The target was a GNAT family acetyltransferase from Streptococcus, possibly a single domain of the protein. The site was a patch of helix, strand and loop residues with charged, polar and hydrophobic side chains. The binder was a 115-residue nanobody (VHH).

Target sequence: MQIRTIIEKDYEQVLALQNHIWTPYNSPVFDQKWTVDDILKRRGSRADILIAVENDLVLGMLSYNPMYPFEQGDHVVTFGLAVHPNAQGKGVGKALLLAFFELAHSLDFLKISMHVTAGNSSAIALYEKMGFQLEAKLEGNLRINGVFHDNLMYGKWLEGQDA

Starting nanobody: QVQLQESGGGLVQPGGSLRLSCAASGSTFSSYIFGWYRQPPGKQREWVATITKLGLTRYADSVKGRFAISRDNAKNTVYLQMNDLKPEDTAVYYCNAMKRSRESWGQGTQVTVSS

Here is the predicted structure of the unmutated complex.
């Protein structure tokens, strides 16, 4: 299994993964569909997509970008993580996160911050195992199919905060 | 404030090569992330390549495999090696230095790919 930055030959599989993985139980934007233009918008000097690949198959993806559009928050990066259902239990999420920690540090980010729906227990378990800490519980901040869900904020400081 | 000066642009035939240089003056060259951007005629400026403080590189799809960004911290210089040049690579090329959201830009150097 190789972790690398996305290239054009990967776009079809990344769109398929992104457009089929999200449910009301793991994303507040589960019904948003990506196009190639959505991939292109997410690529730049401080934003891109990492993929996990094995035998030319995309097993997972991690999309990252600055969390805030303003200078006072420009040390914070956020991400979304998607693992192919057929690749569950292979350590794909861990491999993507480890590569992302190194890349984010090299891009001069100091902190990772992200949201996860409280019902997404497998993602939460992974994030806690990888050293993320719960920083906020936003009670009932998501309404999905008529049901209120909590939205959790997790954070992780990167090594070399002085670098 | 880091100051940037590009050089190495010019006229080249399709399939040819050019090497752009970006000389940086400043006391902390090694603390910046550098990039190359280009502005084709009549279009908006677009990202081409980035090199991190640790030398990791990323490229736009249109140039991957043909262009190579590099940095020499001892010479305070960033390079863009451009191979297999195509007419669509015609643009003003800009060097960029980033410290988080703060950016510094060079004046640009013209690259023209024409037969």
């Amino acid at each position: 299994m190789q972790i690398r930055t996305i290239i054009e030959k990967d776009y079809e599989q990344v769109l398929a993964l992104q457009n089929h993985i999200w449910t009301p139980y793991n994303s507040p934007v589960f019904d948003q569909k990506w196009t190639v233009d959505d991939i292109l918008k997410r690529r730049g000097s401080r934003a891109d997509i990492l993929i996990a690949v094995e035998n030319d198959l995309v097993l997972g993806m991690l999309s990252y970008n600055p969390m805030y559009p303003f200078e006072q928050g420009d040390h914070v990066v956020t991400f979304g993580l998607a693992v192919h259902p057929n690749a569950q239990g292979k350590g794909v999420g861990k491999a993507l996160l480890l590569a992302f920690f190194e890349l984010a540090h090299s891009l001069d980010f100091l902190k990772i911050s992200m949201h996860v729906t409280a019902g997404n227990s497998s993602a939460i378990a992974l994030y806690e195992k990888m050293g993320f800490q719960l920083e906020a519980k936003l009670e009932g901040n998501l309404r999905i199919n008529g049901v209120f869900h909590d939205n959790l904020m997790y954070g992780k400081w990167l090594e070399g905060q002085d670098a | 404030q880091v100051q940037l000066q590009e050089s190495g642009g010019g006229l080249v035939q399709p399939g040819g090569s050019l090497r752009l240089s970006c000389a940086a003056s400043g006391s902390t060259f090694s603390s910046y992330i550098f990039g190359w951007y280009r502005q084709p005629p009549g279009k908006q400026r677009e990202w081409v390549a980035t090199i991190t403080k640790l030398g990791l590189t990323r490229y736009a799809d249109s140039v991957k495999g043909r262009f190579a960004i590099s940095r020499d911290n001892a010479k305070n210089t960033v390079y863009l090696q451009m191979n297999d040049l195509k007419p669509e690579d015609t643009a003003v090329y800009y060097c960029n230095a980033m410290k988080r959201s703060r950016e510094s830009w060079g004046q640009g150097t013209q690259v023209t790919v024409s037969s």

All structures and binding outcomes here are predictions, with no experimental affinity data behind them. Residues are numbered sequentially along each chain, not by an antibody scheme. A script made every change on the nanobody, working from the best design so far, called the parent. Only a design that came out ahead replaced its parent.

## Design 1

L56I swapped leucine for its isomer in CDR2. The starting nanobody had no reliable pose, so the leucine's contacts were unknown. The design came out ahead in the prediction and became the parent. I56 only grazed target L103 and S106, too little to explain the gain.

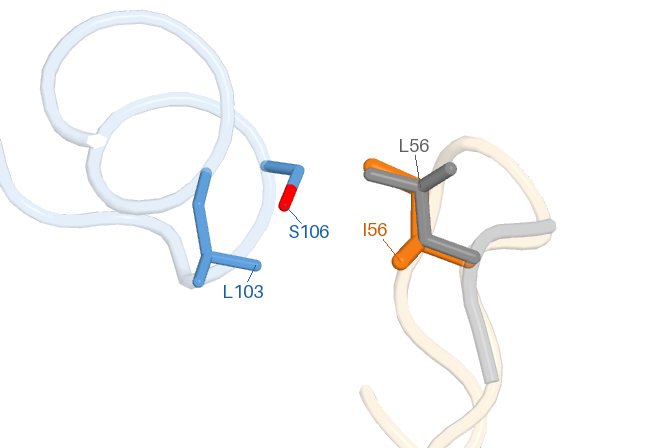
L56I near target L103 and S106, with the old side chain gray, the new one orange and target residues blue. Each close-up shows one of several predicted models, with close polar atoms joined by dashes; the text follows the consensus of the predictions, so the two can differ.

## Design 2

L54T replaced a CDR2 leucine that rested against target S106. Predicted affinity was higher, and the change was kept. T54 held that contact, while binder D61 gained a hydrogen bond to the target's E8 backbone and binder R100 bonded through its backbone to target R46. A smaller, polar side chain may have suited the neighbouring serine better.

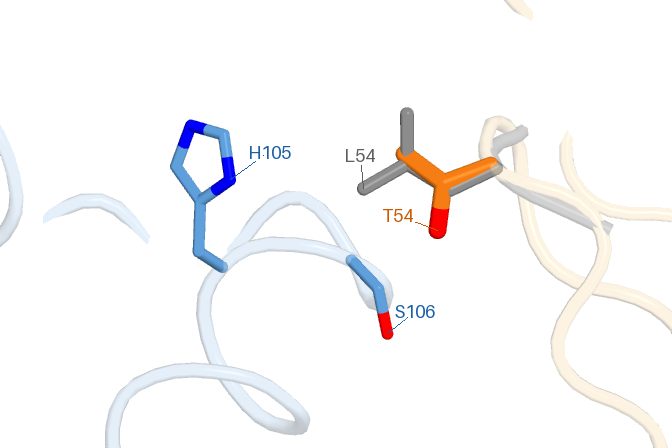
L54T beside target H105 and S106.

## Design 3

T54S and I56Q altered the CDR2 residues lying against target S106 and L103, respectively. The pair came out behind in the prediction. S54 merely brushed S106, and Q56 skimmed target E102, L103 and S106. Binder W47 and T50 gained hydrogen bonds to target S45, but binder D61 shifted from target E8 to Y11. Looser packing on the helix was a plausible cost, from either change.

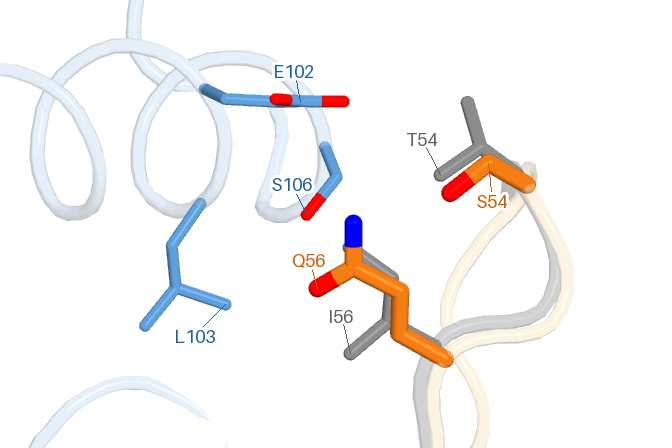
T54S and I56Q with target E102, L103 and S106.

## Design 4

I33L changed the CDR1 residue in contact with target L107. Predicted affinity was about level, so the parent stayed. L33 made the same contact, suggesting that either isomer suited this hydrophobic spot, although binder T54 lost its packing and the hydrogen bonds gained in design 2 disappeared.

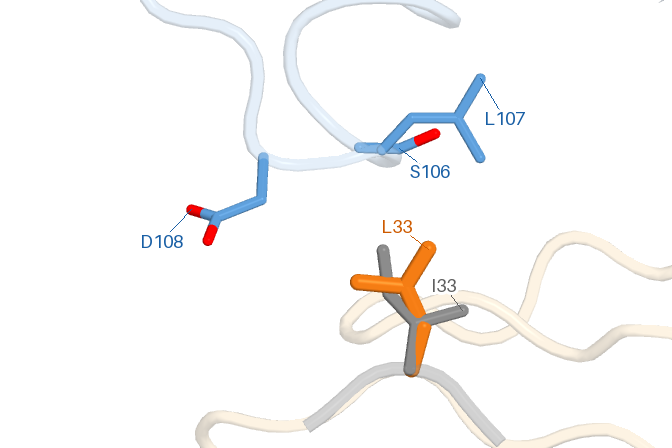
I33L near target S106, L107 and D108.

## Design 5

M98V shortened a CDR3 side chain that lay against target S45. This design fell behind in the prediction. V98 made only a glancing contact with target R46, and binder R100 traded its backbone hydrogen bond to R46 for packing that brought their positive charges close. Valine probably lacked the reach of methionine.

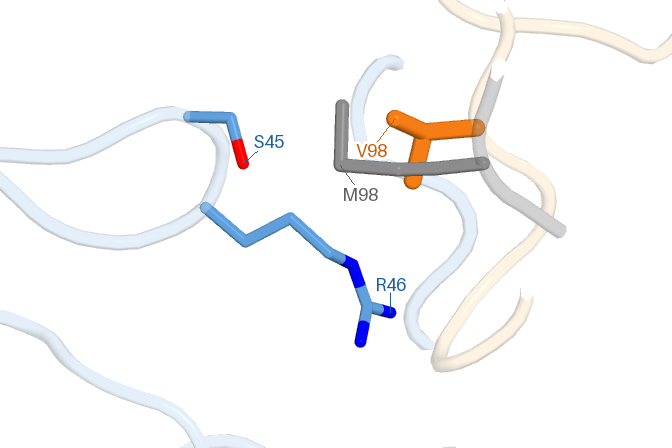
M98V with target S45 and R46.

## Design 6

T54D put an acid where CDR2 met target S106, and S101R replaced a CDR3 serine that nestled against target D74, hydrogen bonding through both backbone and side chain. Predicted affinity was far lower, and no dependable pose emerged. Arginine may have been too large for the serine's place, but the two effects could not be separated.

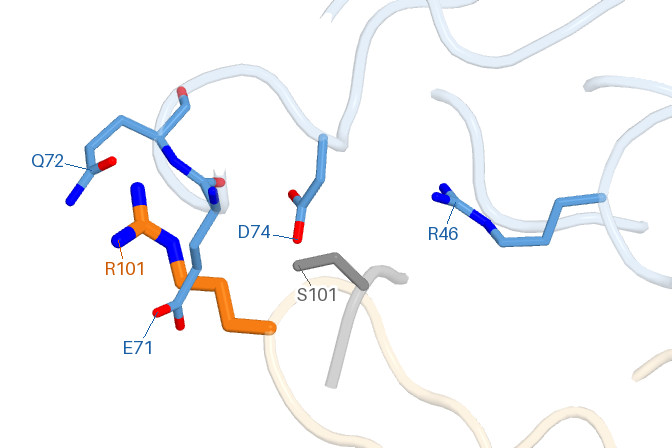
S101R laid onto the parent's pose, with target R46, E71, Q72 and D74.

## Design 7

Y59F removed the hydroxyl from a CDR2 tyrosine that only just reached target R43. The prediction was essentially unchanged, and the tyrosine stayed. F59 made the same faint contact, so the hydroxyl apparently contributed little.

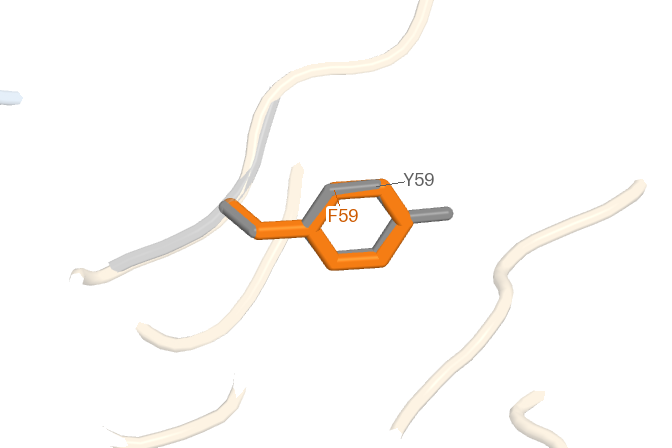
Y59F, with no target residue close enough to be drawn.

## Design 8

S101K put lysine in place of the serine hydrogen bonded to target D74. It came out far behind in the prediction, without a reliable pose. This isolated change implicated position 101 directly: a positive charge near the aspartate was apparently no substitute for a short, close-fitting hydroxyl.

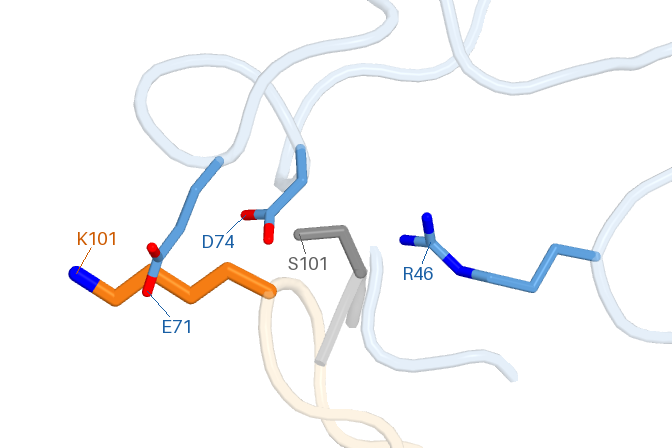
S101K laid onto the parent's pose, with target R46, E71 and D74.

## Design 9

R100N and S101G changed adjacent CDR3 residues. R100 lay across target D74, H75, D108 and L110, formed a salt bridge and a hydrogen bond with D108, and bonded through its backbone to target R46; S101 held D74. Predicted affinity dropped steeply, and the binder could not be placed with confidence. The loop had lost a long charged side chain and a hydroxyl, either of which might have been decisive.

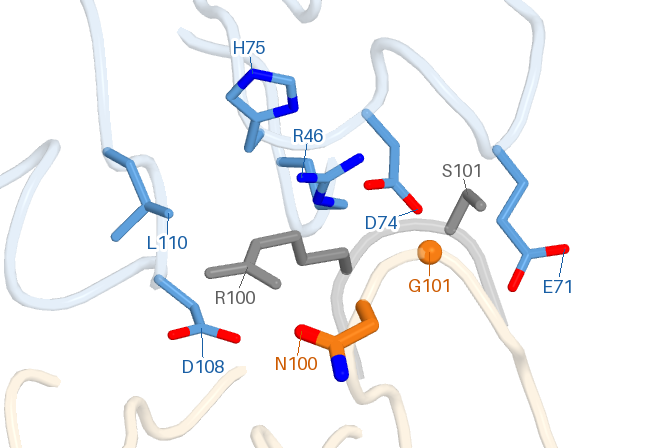
R100N and S101G laid onto the parent's pose, with target R46, E71, D74, H75, D108 and L110.

## Design 10

I33W enlarged the CDR1 residue against target L107, while R100K replaced the arginine paired with target D108. The prediction put this design far behind, with no trustworthy pose. Tryptophan may have crowded the interface, or lysine, though still positive, may have missed the arginine's broad packing and hydrogen bonding.

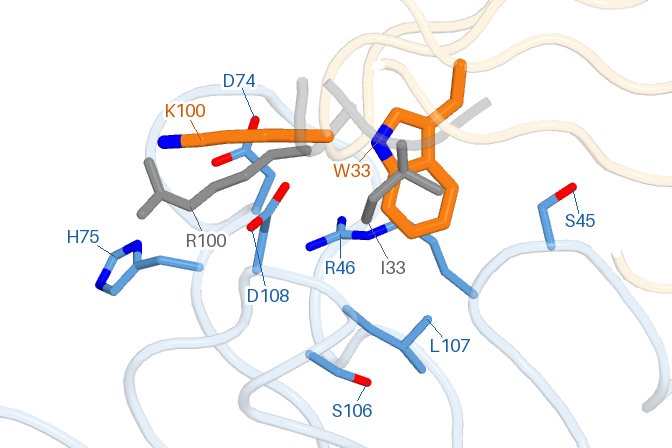
I33W and R100K with target S45, R46, D74, H75, S106, L107 and D108.

## Design 11

I33L, at the contact with target L107, returned alongside R58N in CDR2. R58 had a salt bridge with target D48, lay against target S45, and hydrogen bonded to the G44 and S45 backbone. Predicted affinity was higher, and both changes were carried forward.

L33 stayed on L107 and N58 hydrogen bonded to D48. Binder W47 settled against S45 and the backbone of binder Y59 bonded to target R43, though binder R100 lost its bond to target R46. Since I33L alone had been neutral, R58N was the likelier cause, perhaps because a shorter side chain let the target loop approach.

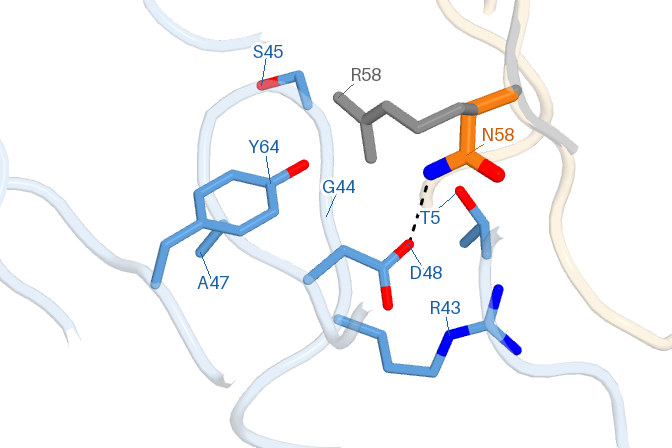
R58N with target T5, R43, G44, S45, A47, D48 and Y64.

## Design 12

M98A trimmed the CDR3 methionine that still rested on target S45. Predicted affinity was lower. A98 had no lasting contact with the target, so, as with valine, the shortening probably left a gap.

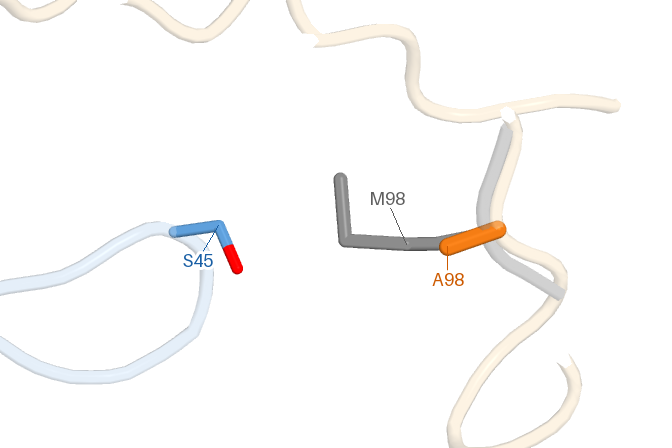
M98A beside target S45.

## Design 13

F34M changed a CDR1 residue with no persistent target contact, and M98A again removed the methionine from target S45. Together they came out ahead in the prediction, giving a new parent.

Neither new residue touched the target steadily, but binder L33 now also reached target S45 and R46. Binder K53 shifted its packing from target D108 to S106, while binder Y59 and D61 lost their hydrogen bonds to target R43 and E8. Because M98A alone had hurt the same parent, F34M made the difference, at least alongside A98. It may have repositioned CDR1 from within, letting L33 take over the methionine's contact.

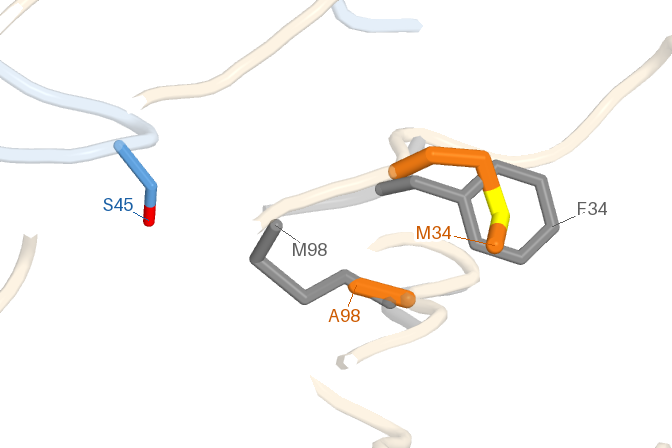
F34M and M98A, with target S45.

## Design 14

I56D and N58F replaced the CDR2 isoleucine against target L103 and the asparagine bonded to target D48. Predicted affinity was much lower, and no convincing pose remained. A charge facing leucine and a nonpolar ring facing aspartate were both plausible mismatches.

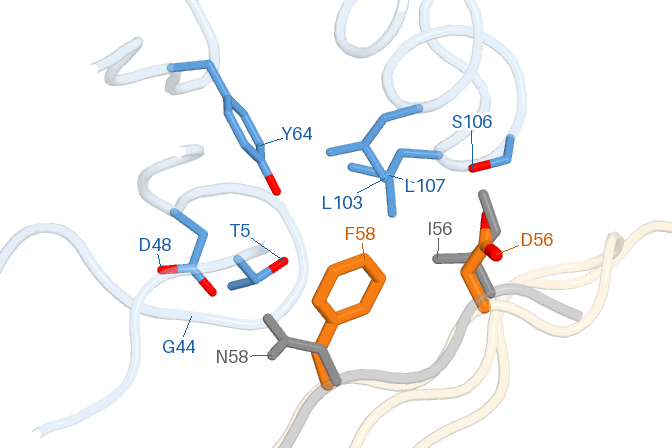
I56D and N58F with target T5, G44, D48, Y64, L103, S106 and L107.

## Design 15

T52V and T54D changed two CDR2 threonines, the first touching target S106 and L107 and the second S106. The design finished far behind in the prediction. V52 kept its contacts and D54 hydrogen bonded to S106, but binder K53 lost its salt bridge to target D108, binder I56 left target L103, and binder L33 left target R46. Either the new charge or the missing hydroxyl at 52 may have unsettled the loop.

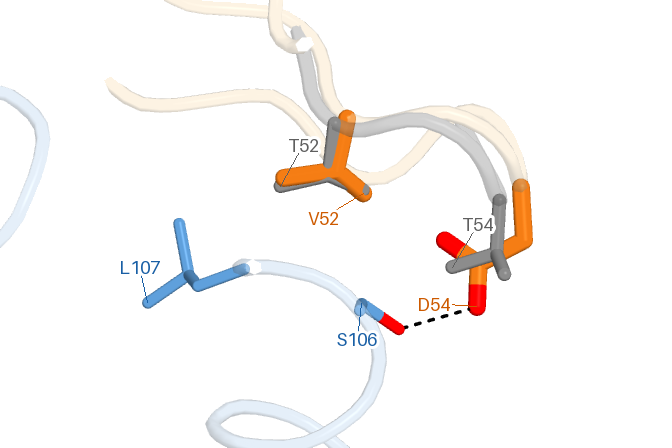
T52V and T54D with target S106 and L107.

## Design 16

K53R replaced a CDR2 lysine that leaned on target S106 and formed a salt bridge with target D108. Predicted affinity hardly moved, and the lysine was retained. R53 kept the bridge, rested against D108 and hydrogen bonded to the target's H105 backbone, suggesting that either positive side chain could serve.

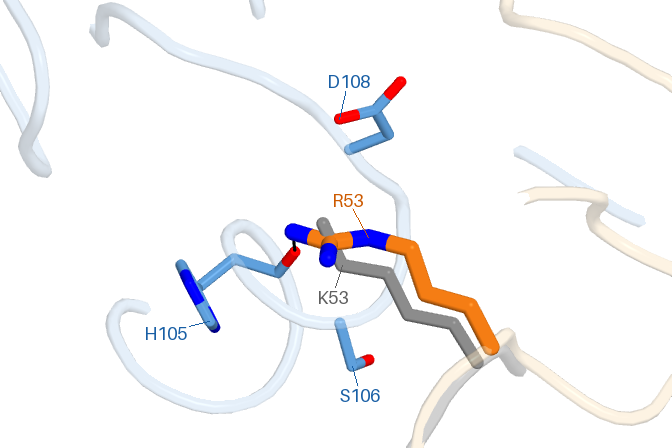
K53R with target H105, S106 and D108.

## Design 17

R100Y replaced the CDR3 arginine that spanned target D74, H75, D108 and L110 and was bonded to D108. The variant came out far behind in the prediction and lacked a reliable pose. Tyrosine offered bulk but no salt bridge, and this isolated change supported the arginine being an anchor.

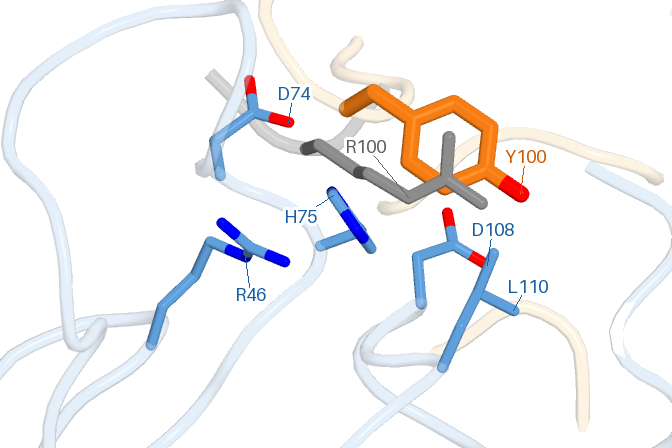
R100Y with target R46, D74, H75, D108 and L110.

## Design 18

T50D and T54S changed the CDR2 threonines lying against target S45 and S106, respectively. Predicted affinity was far lower, with no dependable pose. Burying an acid against S45 could have been costly, but a contribution from T54S could not be excluded.

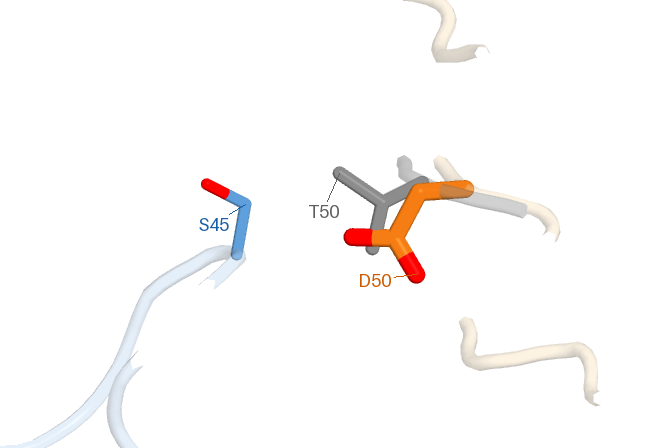
T50D beside target S45.

## What the predictions favored

Design 13 was the best overall, carrying I33L, F34M, L54T, L56I, R58N and M98A. It came out far ahead of the start in the prediction, with a moderately confident interface.

Final nanobody: QVQLQESGGGLVQPGGSLRLSCAASGSTFSSYLMGWYRQPPGKQREWVATITKTGITNYADSVKGRFAISRDNAKNTVYLQMNDLKPEDTAVYYCNAAKRSRESWGQGTQVTVSS

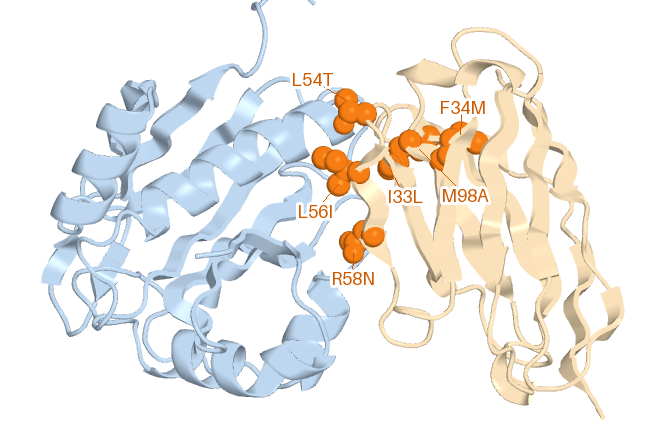
The final complex, with the target pale blue, the binder pale orange and side chains that differ from the start as orange spheres.

The predictions favored a CDR3 with arginine at 100, lying across target D74, H75 and L110 and pairing with D108, and serine at 101, hydrogen bonded to D74. Binder K99 and a lysine or arginine at 53 also paired with D108, and binder R102 with target E71.

The target helix bearing L103, S106 and L107 suited modest, uncharged side chains: leucine or isoleucine at 33, threonine at 52 and 54, and isoleucine at 56. The target's G44–S45 loop was cradled by binder L33, Y37, W47 and T50, with binder D61 pairing with target R43. Nearby, target D48 appeared to prefer asparagine at 58 to arginine.

The predictions argued against replacing binder R100 or S101, and against shortening M98 without F34M. Every design that put aspartate at binder position 50, 54 or 56, or a large aromatic at 33 or 58, also fell far behind in the prediction, though each carried a second change that may have been responsible.